# Side-chain edits in a minibinder against YjcF

The surface covered by this binder combines helices, strands and loops of the putative N-acetyltransferase YjcF from *Microbulbifer*. It presents aromatic and aliphatic side chains among charged residues and exposed backbone groups. The 77-residue minibinder met it with three helices, the second supplying much of the contact.

Target sequence: MAVLVRPADWQKEQESIRAIREAVFVQEQKVPADLEWDNLEESSQHFLVFNEGVAVGTGRLGKNGKIGRMAIKQSARGLGLGAQLLNCICDYAKQRGLFNIYLHAQQHAQGFYTRGGFIAEGEIFYEAGIPHIKMVRQLN

Starting binder sequence: DKEFEKYLKEVEENFKKRYEEFKKKLSKKETKRELERLIYILQQDFNIEGDTEKEKERSKKKKKLVKKMQKFIKENL

Computed backbone of the complex, before any changes:
Amino acid sequence: MAVLVRPADWQKEQESIRAIREAVFVQEQKVPADLEWDNLEESSQHFLVFNEGVAVGTGRLGKNGKIGRMAIKQSARGLGLGAQLLNCICDYAKQRGLFNIYLHAQQHAQGFYTRGGFIAEGEIFYEAGIPHIKMVRQLN
Amino acid sequence: DKEFEKYLKEVEENFKKRYEEFKKKLSKKETKRELERLIYILQQDFNIEGDTEKEKERSKKKKKLVKKMQKFIKENL
Repeated sequence: MAVLVRPADWQKEQESIRAIREAVFVQEQKVPADLEWDNLEESSQHFLVFNEGVAVGTGRLGKNGKIGRMAIKQSARGLGLGAQLLNCICDYAKQRGLFNIYLHAQQHAQGFYTRGGFIAEGEIFYEAGIPHIKMVRQLN
Repeated sequence: DKEFEKYLKEVEENFKKRYEEFKKKLSKKETKRELERLIYILQQDFNIEGDTEKEKERSKKKKKLVKKMQKFIKENL
């Protein structure tokens, strides 16, 4: 199959997920490794993106409905895989009865999430000095 | 893309403001850590960038700003 996006079992697949996050955040983006990991991995639902059988992307859905840690390897960007990942996460949440999901988008990125059915809510706020807005989607 | 240029200018101004504020309150190591956290957060949306040429161009501009900020940290902290 060319593209596959699915829920992942953290206990069995964390090596693949860690490798993608390492490649994107630590190697490409030069983030210190200890900033990437926040102890929420075991309590979250993870996802994997495969292109031509190779794991190239991941995302995370927290128990409270927050989407985060979405990453696509540089070699696989520009193929619409981010949108497919977002759709998969939303479908999973709906199937599990988690009807109110959200994320914190940087102000200029609202177009991507709006195309994914999210709506801006509330005022701009700052995280680490970067403007964000909460974007929400009701799945029912 | 005037909106995106305004956004990048604001991010850069906030980065410099946070540097000045943190160096008054925090050690050099702690200040570096906080600015690296800003850069980490800034890069989050690049990881799932869309397919449009506008989105690709925005990603290039953000990457240039990130490199500038990283150089600043290396030279000052």

Every structure and binding outcome here is a prediction from a modeled interface, not a measurement. Each variant was compared with the baseline, the best design up to that point, and an edit was carried forward only when it established a new baseline.

## 1. Y7H

The Y7H variant was predicted to leave the binder less able to bind the target. In the first helix, binder Tyr7 had hydrogen-bonded to target Gln106 and rested against His108 and Pro131. Histidine could not be placed reliably, so poorer packing by its smaller, more polar ring is only a possible explanation.

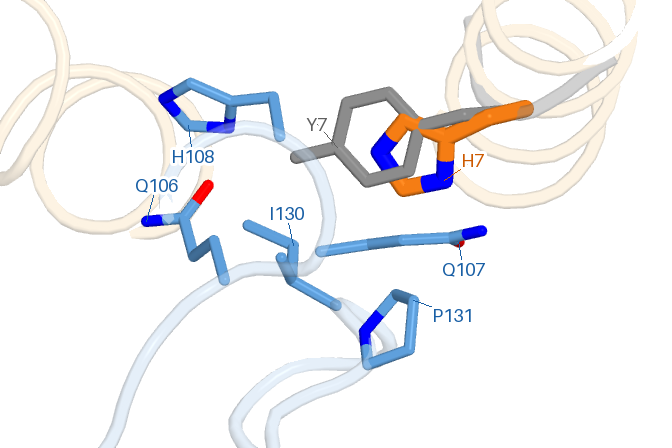
Y7H near target Gln106, His108 and Pro131, with the old side chain gray, the new one orange and target residues blue. The close-ups each come from a single predicted structure, whose polar contacts are dashed; the text counts only contacts that most of the models share.

## 2. E3S

For E3S, the computed direction of binding was neither upward nor downward. Binder Glu3, early in the first helix, had only grazed target Gln107, and serine made no lasting contact. There was apparently little to lose here.

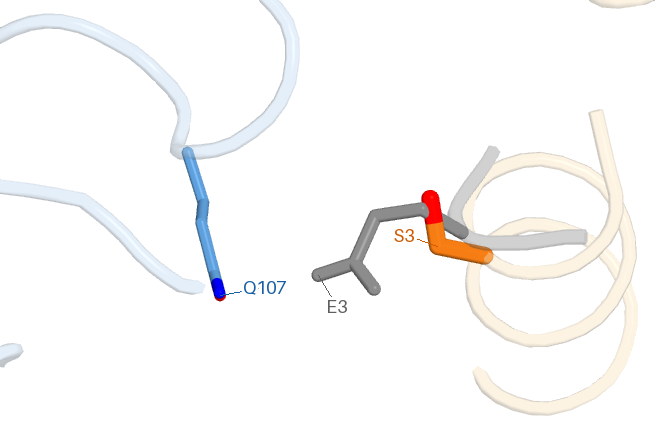
E3S beside target Gln107.

## 3. L42H

Variant L42H, modeled against the target, showed a large loss in affinity. Binder Leu42, in the second helix, had packed against target Ile130, whereas the histidine's position was uncertain. A polar ring probably made a poor partner for that aliphatic side chain.

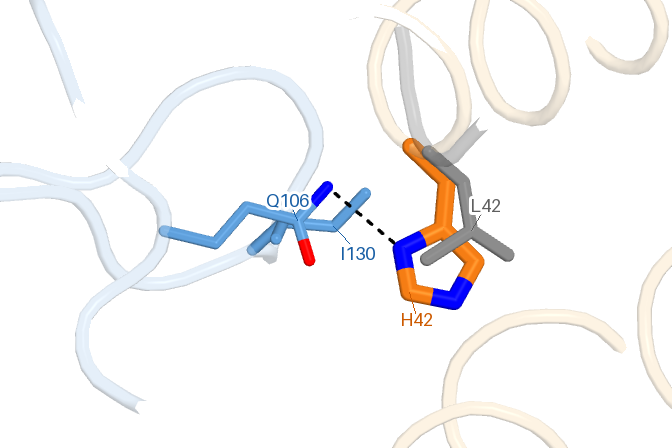
L42H with target Gln106 and Ile130.

## 4. R18F

When the binder was altered by R18F, its predicted grip stayed much as it was. Binder Arg18, in the first helix, had leaned on target Ala128, and phenylalanine covered both Ala128 and Gly129. The positive charge seemed dispensable, and the wider contact brought no clear benefit.

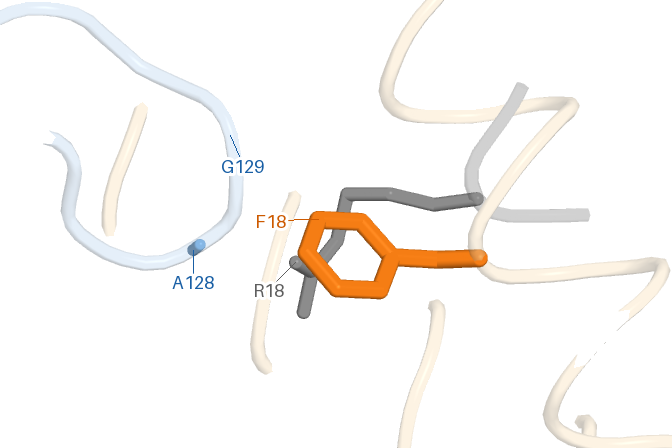
R18F beside target Ala128 and Gly129.

## 5. N14G

The sequence containing N14G was computed to bind with essentially unchanged tightness. Binder Asn14, in the first helix, had touched target Gly129 and hydrogen-bonded to its backbone. Glycine kept neither interaction, suggesting that they contributed little overall, as often happens when water can satisfy the same polar groups.

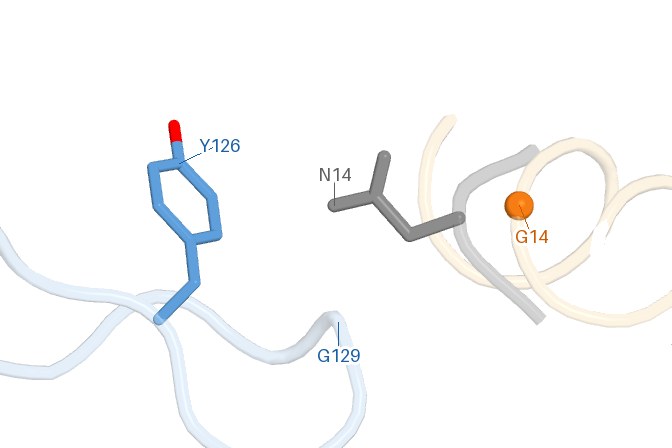
N14G with target Tyr126 and Gly129.

## 6. I41N

I41N was likely a major setback for predicted binding. Binder Ile41, in the second helix, had packed against target Glu127 and Ile130 while its backbone hydrogen-bonded to Gln106. Asparagine had no well-defined placement. Since it retains the same backbone groups, the loss of the hydrophobic side chain was the more plausible cause.

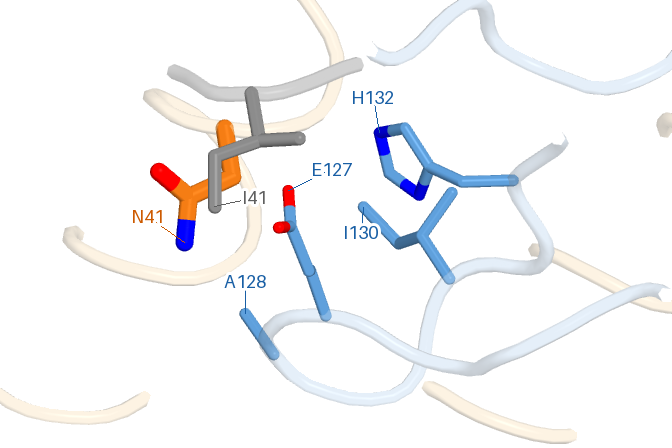
I41N among target Glu127, Ala128, Ile130 and His132.

## 7. Y7F

The Y7F variant was predicted to leave the binder better able to bind, and it became the baseline. Removing the hydroxyl cost the hydrogen bond to target Gln106, but the ring now lay against Gln106 and Ile130 as well as His108 and Pro131. Binder Glu10 and Val11 also gained packing with target Tyr126 and Ile130, respectively. Better nonpolar fit appeared to outweigh the lost bond.

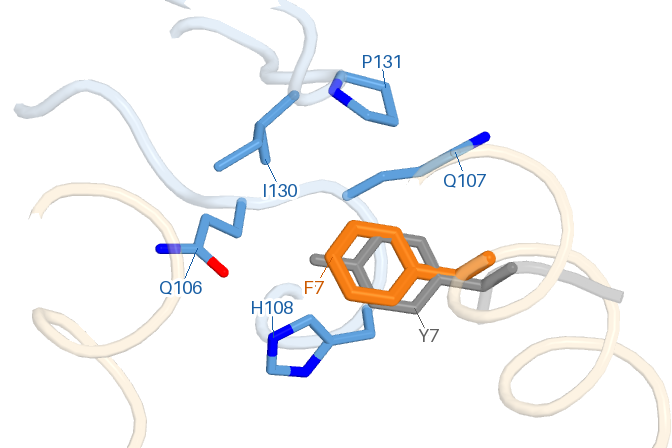
Y7F among target Gln106, His108, Ile130 and Pro131.

## 8. F4H

With F4H, predicted binding moved downward. Binder Phe4, in the first helix, had rested on target His108, and histidine did not sustain that contact. The larger, nonpolar phenyl ring probably covered the target's imidazole more effectively.

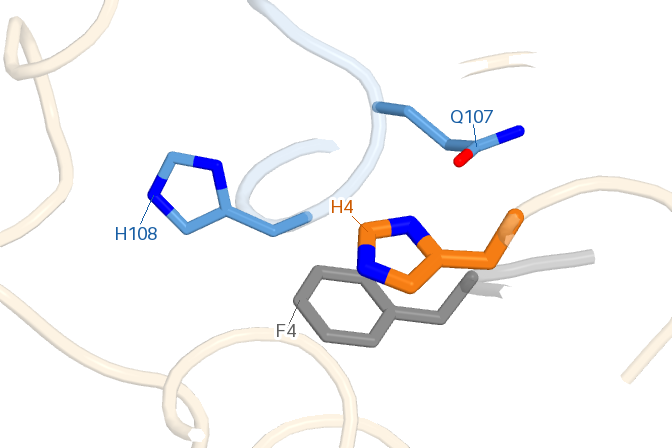
F4H beside target Gln107 and His108.

## 9. Q44N

Variant Q44N gave a computed loss in affinity. Binder Gln44, in the second helix, had lightly touched target Phe25, Arg69, Met70 and Gln106; the shorter asparagine brushed only Phe25 and Gln106. Binder Glu10 also lost its hold on target Tyr126. Reach may have mattered, although such faint local contacts do not fully explain the result.

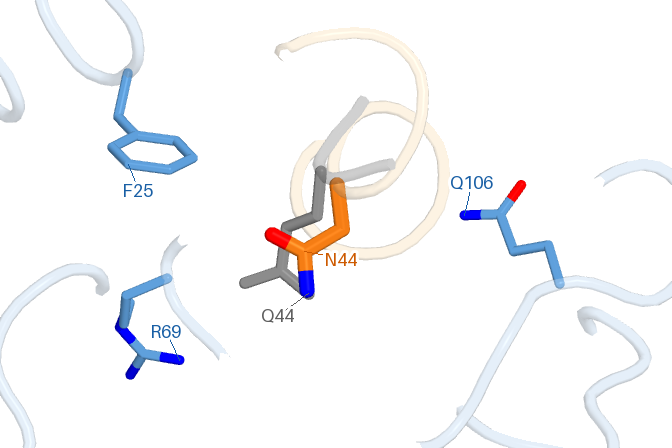
Q44N with target Phe25, Arg69 and Gln106.

## 10. L38S

Altering the binder by L38S tightened its modeled grip, and the edit joined Y7F in the baseline. Binder Leu38, in the second helix, had lain against target Ala128 and Ile130. Serine instead hydrogen-bonded to the backbone of Ala128. A small hydroxyl-bearing side chain may suit the polar backbone of this target loop better than a bulky hydrocarbon.

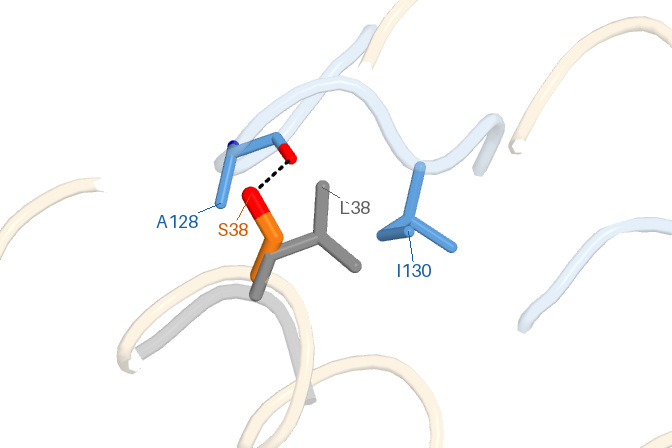
L38S beside target Ala128 and Ile130.

## 11. R18P

The sequence containing R18P was predicted to bind far more loosely. The contact between binder Arg18 and target Ala128 disappeared, as did the hydrogen bond from binder Asp51 to the backbone of target Gly80. Because phenylalanine had been tolerated here, proline itself was the likely problem: it lacks the amide hydrogen used in helical bonding and may have distorted the first helix.

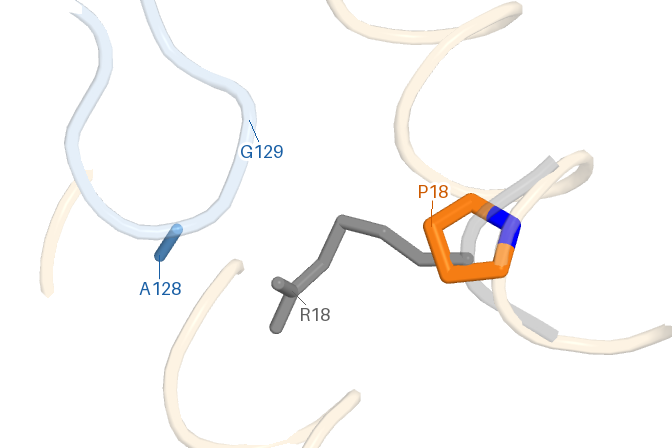
R18P near target Ala128 and Gly129.

## 12. K63R

K63R was likely a wash for predicted affinity. Binder Lys63, in the third helix, had skimmed target Glu28 and Gln74. Arginine kept the positive charge and lay near the similarly charged target Arg77, so neither residue seemed to have a useful partner.

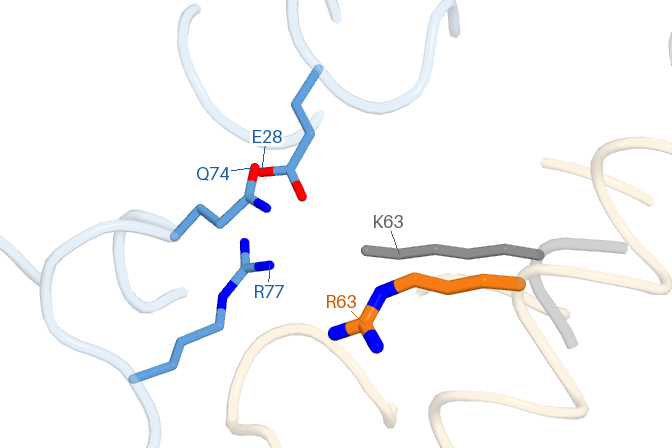
K63R with target Glu28, Gln74 and Arg77.

## 13. I48V

The I48V variant was expected to leave the binder about as able to bind as before. Binder Ile48, at the end of the second helix, had nestled among target Met70, Ala71, Phe112 and Tyr113. Valine retained Met70 and Phe112, which suggests that a smaller branched hydrophobe sufficed.

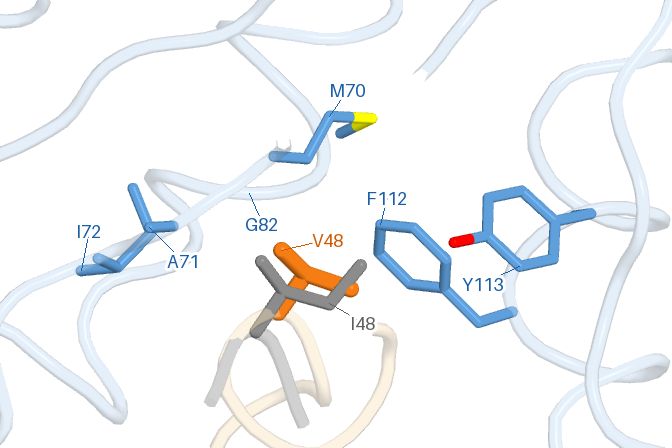
I48V among target Met70, Ala71, Phe112 and Tyr113.

## 14. R37D

For R37D, the direction of modeled binding was downward. Binder Arg37, in the second helix, had made glancing contact with target Leu35, Glu127 and Ala128, and aspartate no longer reached Glu127. These marginal contacts explain little, but reversing the charge near an acidic target residue may have been unfavorable.

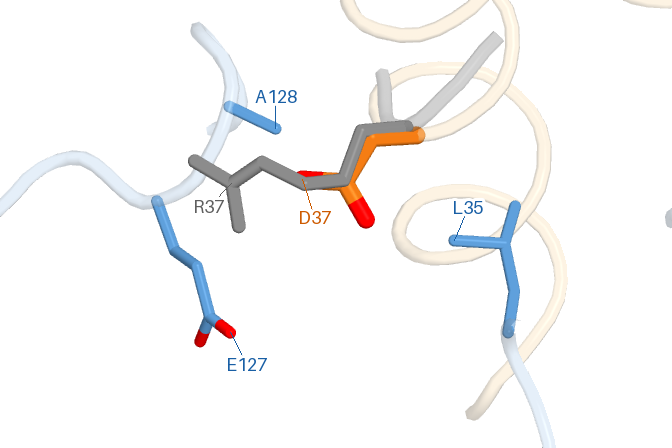
R37D near target Leu35, Glu127 and Ala128.

## 15. F7K

Variant F7K showed a large loss in predicted affinity. Binder Phe7 had contacted target Gln106, His108, Ile130 and Pro131, whereas lysine reached only Gln107 and His108. Neighboring packing along the first helix also fell away. Together with the histidine and tyrosine results, this pointed to a preference for a nonpolar ring.

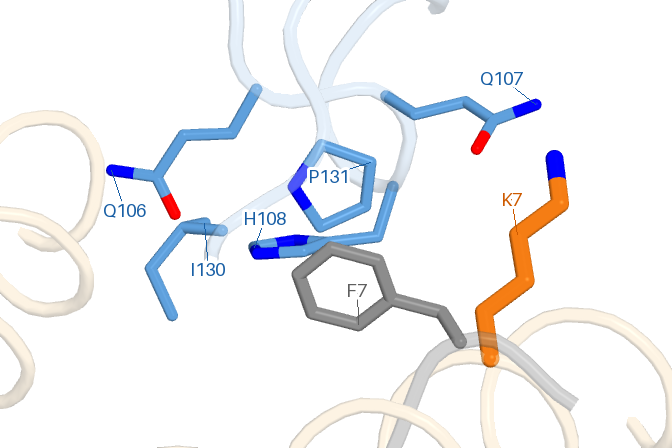
F7K with target Gln107, His108, Ile130 and Pro131.

## 16. D45E

The binder was altered by D45E, and its computed grip remained about the same. Binder Asp45, in the second helix, had hydrogen-bonded to the backbone of target Gln106 and touched Ala109. The longer glutamate stayed against Gln106 but bonded to target Tyr113, apparently an even exchange.

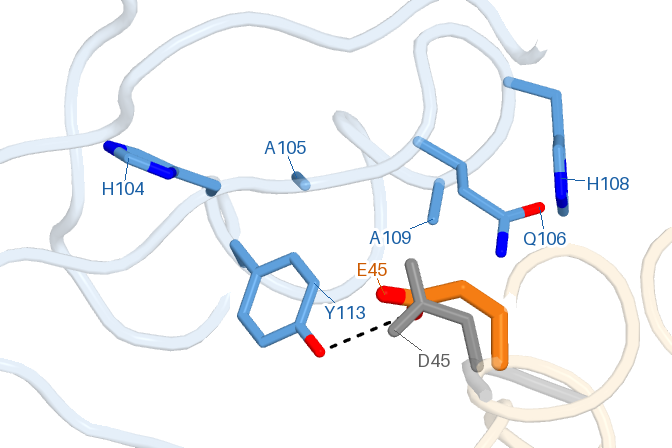
D45E among target Gln106, Ala109 and Tyr113.

## 17. E49M

The sequence containing E49M was predicted to bind more tightly and became the baseline. Binder Glu49, in the loop after the second helix, had scarcely reached target Arg77, His108 and Ala109. Methionine settled against Ala109 and Phe112. Its flexible, nonpolar chain probably suited this helical patch well enough to offset the hydrogen bonds lost between binder Lys62 and target Gln106 and His108.

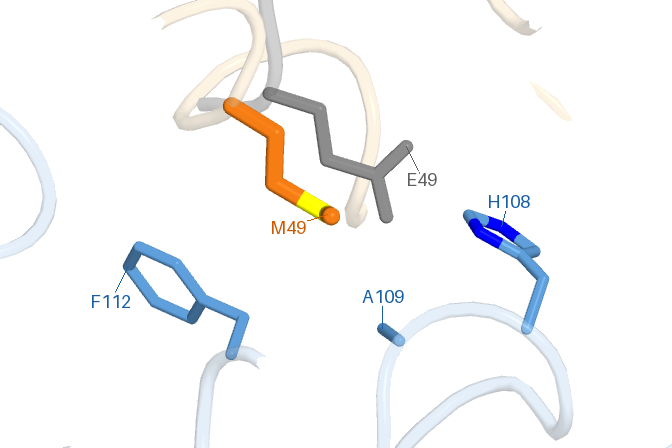
E49M beside target His108, Ala109 and Phe112.

## 18. R33G

With R33G, predicted binding showed no clear movement in either direction. Binder Arg33, in the second helix, had formed a salt bridge with target Asp34, and glycine held no contact. The ion pair may have done little more than repay the cost of shedding water.

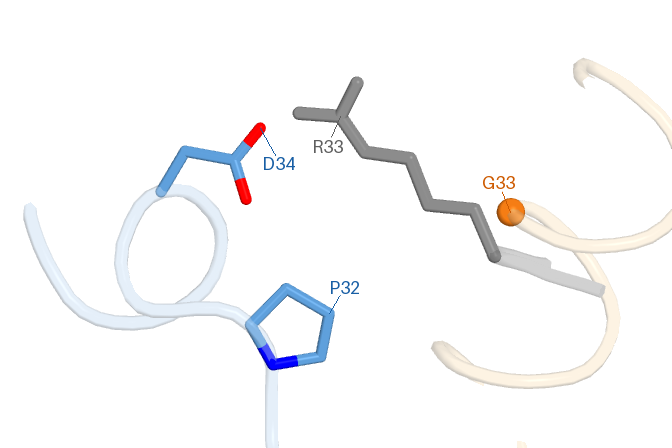
R33G near target Pro32 and Asp34.

## The resulting design and the target's preferences

The best design carried Y7F, L38S and E49M. It was predicted to bind far better than the start, with a confidently modeled interface.

Final binder sequence: DKEFEKFLKEVEENFKKRYEEFKKKLSKKETKRELERSIYILQQDFNIMGDTEKEKERSKKKKKLVKKMQKFIKENL

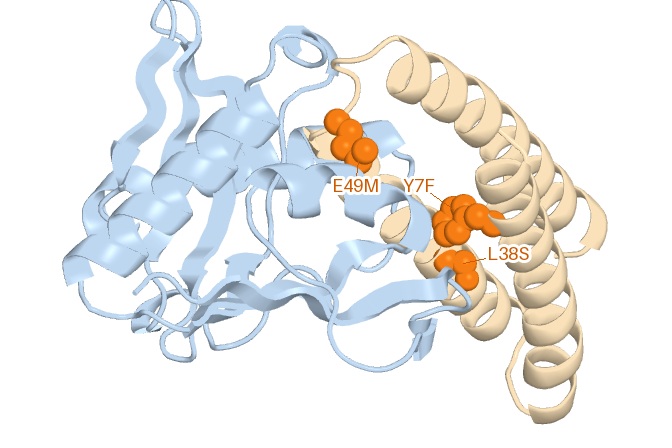
The final complex, with the target pale blue, the binder pale orange and the side chains from Y7F, L38S and E49M as orange spheres.

The predictions favored nonpolar coverage of the surface around target His108, Ile130 and Pro131, using phenyl rings at binder positions 4 and 7 and aliphatic side chains at 41 and 42. Near target Phe112, they favored methionine at binder position 49, with either isoleucine or valine at 48. Among polar binder residues, they preferred a small hydrogen-bonding serine at 38 and glutamine over asparagine at 44, and accepted either acidic residue at 45. Binder positions 3, 14, 33 and 63 each tolerated the replacement tried.

On the same computed evidence, a binder should avoid histidine at 4, 7 or 42, lysine at 7, asparagine at 41, aspartate at 37 and proline within the helix at 18. The modeled interface generally spared an individual hydrogen bond or salt bridge more readily than it accepted a polar group in its main hydrophobic contacts.